User: The target is a putative DsrE family protein from Desulfovibrionaceae: MSKYLFVLARGPEDGGRVERCLRLARLAVLKGHEVSLFLMDEAVLLAQRFICSQPDKLPEVAPDALCQHFQFLRKARASILLDVHSARQRLGIRPALPSGLALMSDAAMLDLAEESKVFSF

The starting design is an 82-residue minibinder: MSEARLRRLVERIRPPRGARLRILNVYAELEDGRLSVEIVPDDAPPDDGLEAFYDFDPGMTEADIEALIDRAIRVARRVFGR

Where do they meet?

Model: The binder's third strand pairs with the target's backbone along Gly100 to Leu103, while its second helix lies against target Lys3, Glu34, Leu81 and Met104. All structures and binding effects here are computed and would need experiments to confirm.

User: What happens with binder phenylalanine 53 to tyrosine and arginine 78 to tyrosine?

Model: Phe53, on the pairing strand, rests against target Leu97 and Leu103; helical Arg78 forms a salt bridge with target Glu34. Predicted affinity is lower. Tyr53 keeps its contacts and adds target Pro95, but neutral Tyr78 loses the salt bridge, the likelier cost.

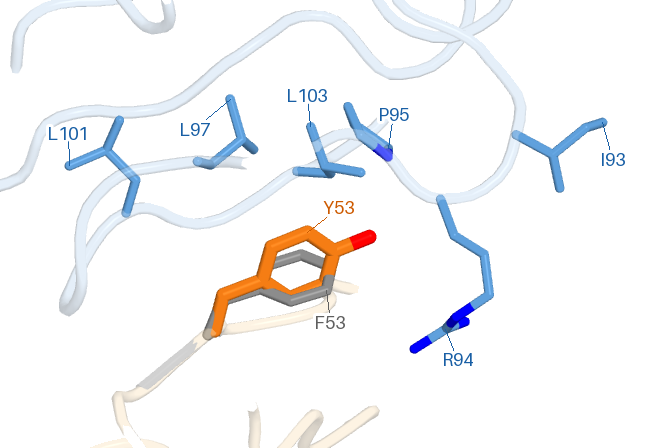
Phenylalanine 53 to tyrosine near target Pro95, Leu97 and Leu103, with the old side chain gray, the new orange and the target blue. Throughout, dashed lines are the polar contacts of just the one model drawn; the text counts only contacts that most of the models share.

User: And glutamate 29 to glutamine with leucine 50 to tyrosine?

Model: Glu29, on the first strand, pairs with target Arg94; Leu50, on the third, grazes target Ala102 to Met104. This is predicted to impair binding greatly. Tyr50 reaches target Leu81 and Ala102, but the salt bridge goes and binder Tyr54 and Asp55 lose contacts. Lost charge or added bulk could be responsible.

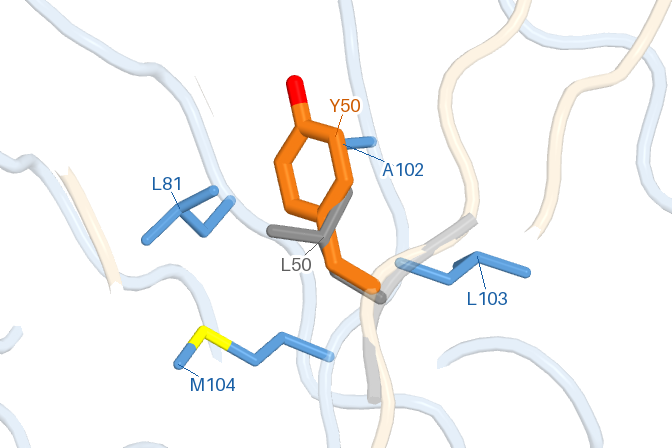
Leucine 50 to tyrosine near target Leu81, Ala102 and Met104.

User: What about arginine 34 to glutamine and aspartate 48 to histidine?

Model: Binder Arg34, on the second strand, hydrogen-bonds to target Pro95's backbone but sits near positive Arg94. Loop residue Asp48 skims target Ser105, Ala107 and Ala108. Predicted affinity is higher, making this the best design so far. Gln34 touches target Ala96 and hydrogen-bonds to Leu97's backbone; His48 meets target Ala107 and hydrogen-bonds to Asp111. Less repulsion and new bonds may both contribute.

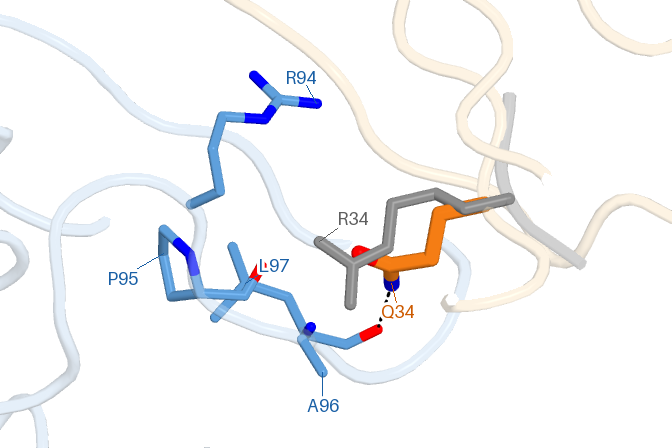
Arginine 34 to glutamine near target Arg94, Ala96 and Leu97.

User: From that design, proline 15 to valine and glycine 49 to tyrosine?

Model: Both lie in loops: Pro15 has no lasting target contact, and Gly49 brushes the Leu103 to Ser105 stretch. The pair is predicted to impair binding. Tyr49 gains target Val84 and backbone bonds to Ser105, while binder Val79 loses target Lys3 and Leu112. Val15 stays clear, though it could alter its loop.

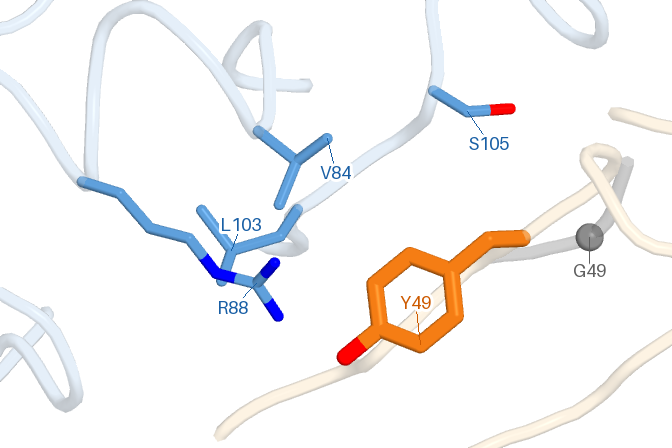
Glycine 49 to tyrosine near target Val84 and Ser105.

User: Glutamate 51 to tyrosine with valine 79 to serine?

Model: Glu51 pairs its backbone with target Leu103. Helical Val79 nestles against target Leu81 and Leu112, its backbone bonding to Lys3. Predicted affinity is far lower. Tyr51 adds packing against Leu103, but binder Ser79 trades those contacts for target Met104. A small polar residue probably suits this hydrophobic patch poorly.

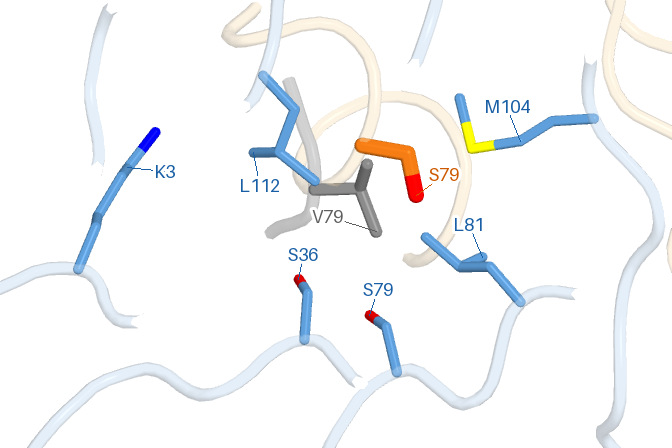
Valine 79 to serine near target Leu81, Met104 and Leu112.

User: How about glutamate 51 to serine and tyrosine 54 to phenylalanine?

Model: Glu51 has that backbone bond, and its strand neighbor Tyr54 lies on target Gly100. The mutant has lower predicted affinity. Both contacts survive, so they don't explain the drop.

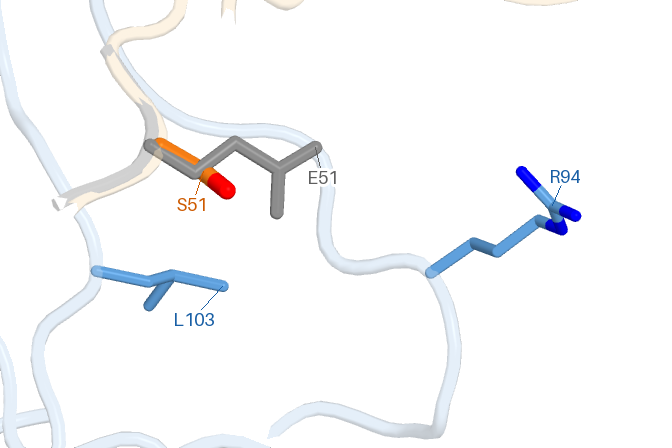
Glutamate 51 to serine near target Arg94 and Leu103.

User: Alanine 52 to glutamine and arginine 78 to alanine?

Model: Ala52, on the pairing strand, hardly reaches target Leu101 and Ala102. Arg78 here touches target Glu34 and hydrogen-bonds to target Lys3, Ala78 and Ser79. These mutations are predicted to impair binding. Gln52 gains Ala102, but the shortened residue 78 loses the last two bonds, and binder Val79 leaves both leucines. Arginine's polar reach may matter.

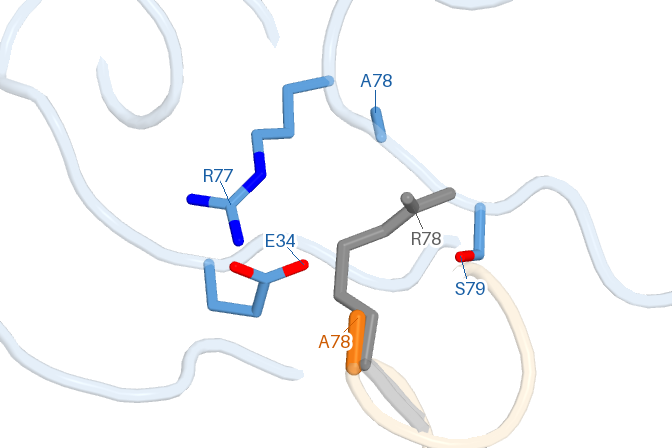
Arginine 78 to alanine near target Glu34, Ala78 and Ser79.

User: What of leucine 50 to serine with alanine 52 to serine?

Model: Leu50 now leans on target Met104, while Ala52 makes only glancing contact. Predicted affinity is much lower. Neither serine packs appreciably, and binder His48 loses its bond to target Asp111. This face of the strand probably needs hydrophobic cover.

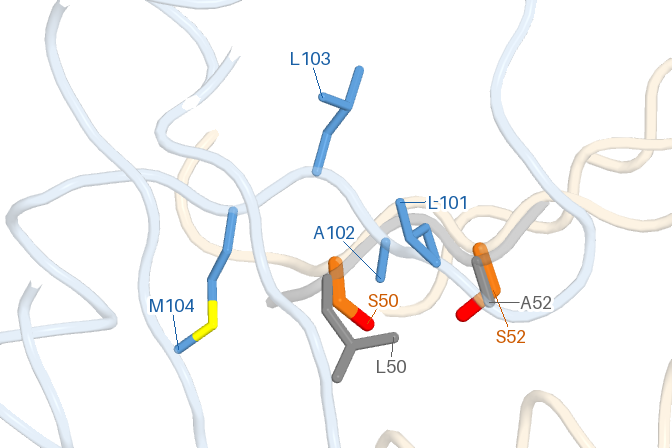
Leucine 50 to serine and alanine 52 to serine beside target Leu101 to Met104.

User: Glutamate 51 to arginine and phenylalanine 53 to alanine?

Model: Both pair with the target's backbone, and Phe53 also covers target Leu97 and Leu103. The combination is predicted to impair binding. Pairing persists and Arg51 touches Leu103, but Ala53 no longer does. Losing the ring may hurt, as may a positive charge near target Arg94.

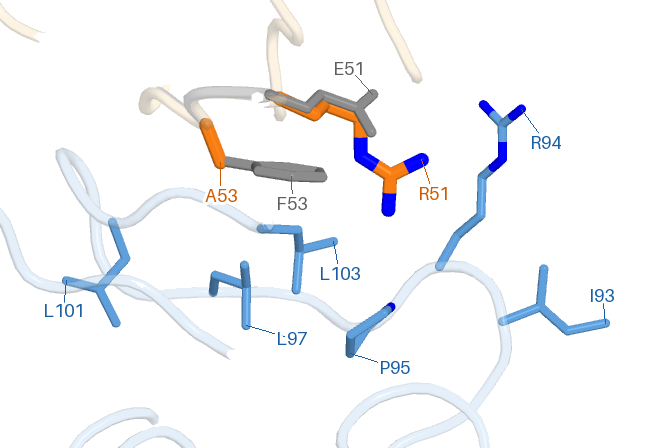
Phenylalanine 53 to alanine and glutamate 51 to arginine near target Arg94, Leu97 and Leu103.

User: And glutamine 34 to glutamate with phenylalanine 53 to tryptophan?

Model: Gln34 engages target Ala96 and Leu97's backbone; Phe53 covers the two leucines. Predicted affinity is lower. Trp53 retains its contacts, while binder Glu34 swaps glutamine's for a salt bridge with target Arg94. That may be a poor trade, or tryptophan may be too bulky.

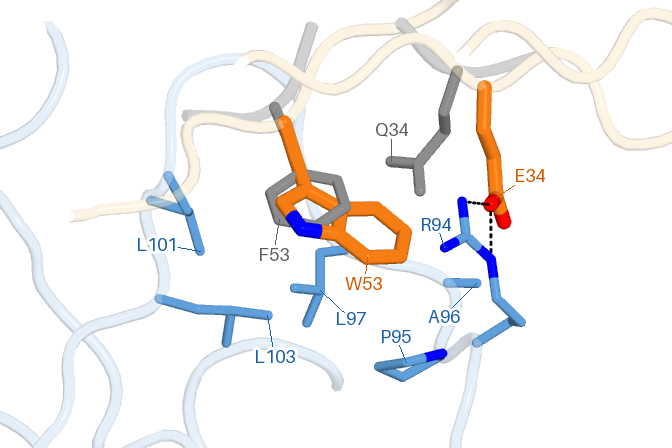
Phenylalanine 53 to tryptophan and glutamine 34 to glutamate near target Arg94, Leu97 and Leu103.

User: Aspartate 47 to lysine and alanine 52 to methionine?

Model: Loop residue Asp47 bonds through its backbone to target Ser105; Ala52 just skirts the target strand. This mutant is predicted to impair binding. Lys47 keeps the bond and Met52 reaches target Ala102, but binder Val79 and Phe80 lose packing. As with glutamine, a longer residue 52 may displace the helix.

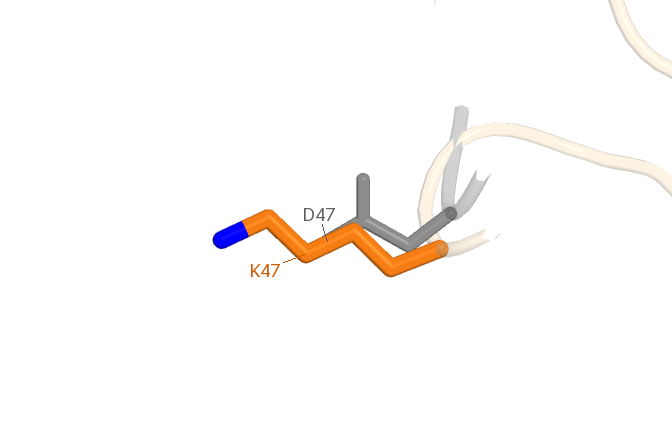
Aspartate 47 to lysine, with no target residue close enough to draw.

User: What about glutamate 29 to alanine and valine 79 to alanine?

Model: Glu29 only grazes target Arg94 in this design; Val79 sits against target Leu81 and Leu112. Predicted affinity is sharply lower. Ala29 has no stable contact and binder Ala79 only faint ones. Together with the serine mutant, this suggests position 79 needs hydrophobic bulk, though neither mutation is isolated.

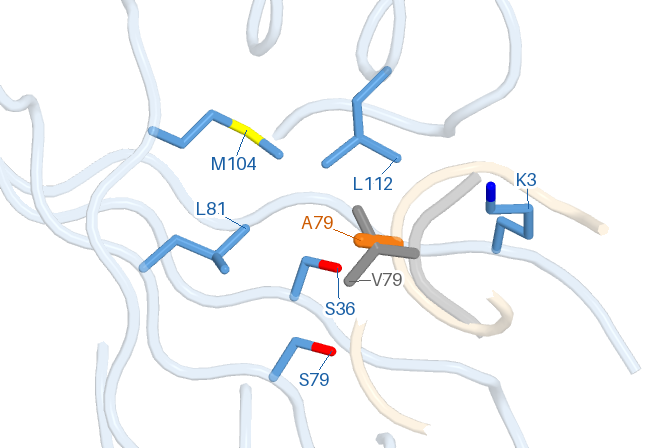
Valine 79 to alanine near target Leu81, Met104 and Leu112.

User: Glutamine 34 to valine with tyrosine 54 to arginine?

Model: Gln34 holds target Ala96 and Leu97; Tyr54 rests on target Gly100. These are predicted to impair binding. Arg54 hydrogen-bonds to the target backbone at Leu97, Pro98 and Leu101, but Val34 loses glutamine's contacts, and binder Phe53 shifts off Leu97 and Gly100. The new bonds apparently cannot offset those losses.

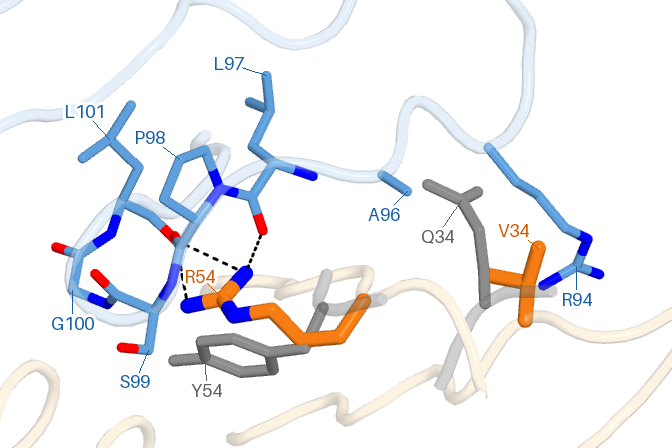
Tyrosine 54 to arginine and glutamine 34 to valine near target Ala96 to Leu101, with the old binder laid onto the new pose.

User: Alanine 44 to lysine and valine 75 to leucine?

Model: Ala44, in a loop, has no persistent target contact; helical Val75 scarcely reaches target Ser79. The pair is predicted to improve binding and becomes the best design so far. Lys44 forms a salt bridge with target Asp111, Leu75 settles against Ser79, and binder Leu50 gains target Ala102. Complementary charge and snugger packing could each help.

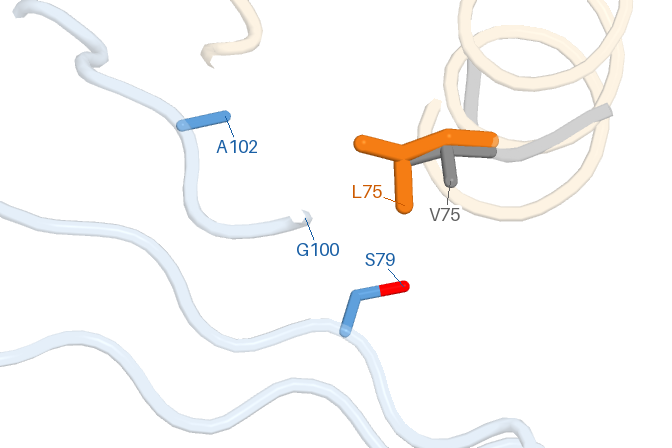
Valine 75 to leucine near target Ser79, Gly100 and Ala102.

User: On that background, glycine 49 to tyrosine and phenylalanine 53 to tyrosine?

Model: Gly49 lightly touches the target around Ser105; Phe53 covers target Leu97 and Leu103. Predicted affinity is about the same. Tyr53 preserves its contacts and Tyr49 bonds to Ser105, while binder Leu50 loses target Ala102 and Phe80 moves from target Met104 to Ala108. Gains and losses may cancel.

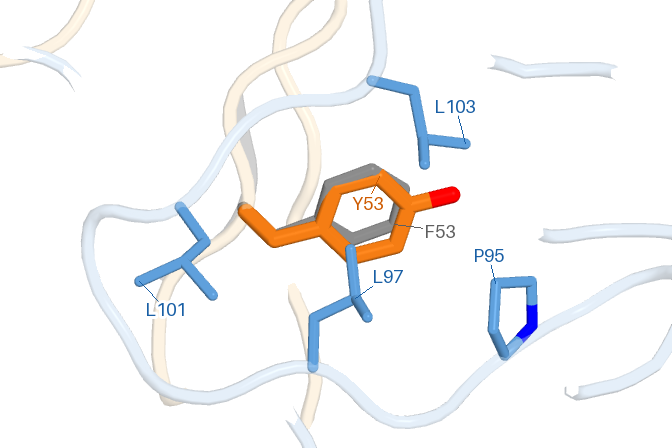
Phenylalanine 53 to tyrosine near target Leu97 and Leu103.

User: And alanine 28 to lysine with phenylalanine 53 to tyrosine?

Model: Ala28, on the first strand, has no regular target contact; Phe53 again covers the leucines. Predicted affinity is essentially unchanged. Lys28 stays clear and Tyr53 matches phenylalanine's contacts. The hydroxyl seems tolerated, pointing to residue 78 in the first mutant's decline.

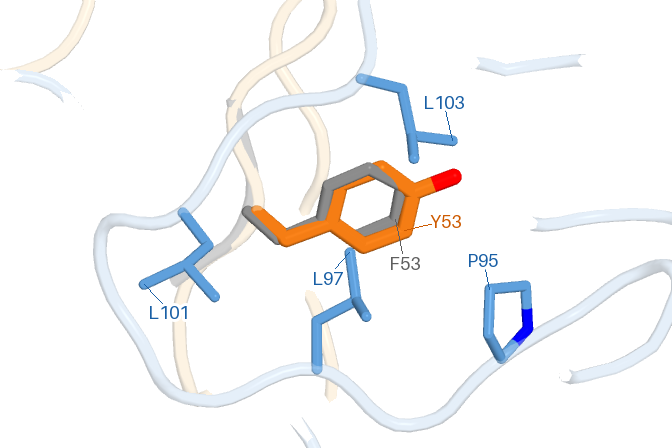
Phenylalanine 53 to tyrosine beside target Pro95, Leu97, Leu101 and Leu103.

User: Which design is best overall?

Model: The one carrying Gln34, Lys44, His48 and Leu75, with a confidently modelled interface and predicted affinity far above the start: MSEARLRRLVERIRPPRGARLRILNVYAELEDGQLSVEIVPDDKPPDHGLEAFYDFDPGMTEADIEALIDRAIRLARRVFGR

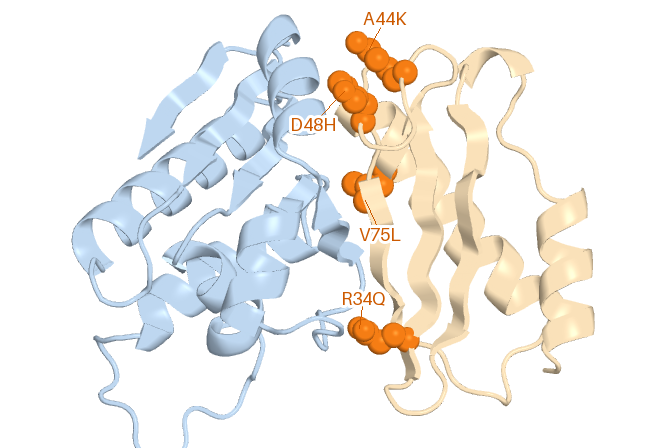
The final complex, with the target pale blue, the binder pale orange and side chains that differ from the start as orange spheres.

User: So what does this target want from a binder?

Model: The predictions favor a strand whose residues 51 and 53 pair with target Gly100 to Leu103, with phenylalanine or tyrosine at 53 covering Leu97 and Leu103. Binder Leu50, Leu75, Val79 and Phe80 supply hydrophobic packing around target Ser79, Leu81, Ala102 and Met104. At the edges, they favor binder Glu29 by target Arg94, neutral Gln34 by Leu97's backbone, Arg78 by target Glu34, and Lys44 and His48 by Asp111.

They disfavor shrinking binder positions 50, 53 or 79, lengthening Ala52, replacing Arg78, and gaining contacts at the expense of strand pairing. Because the mutations come in pairs, each individual preference remains an inference.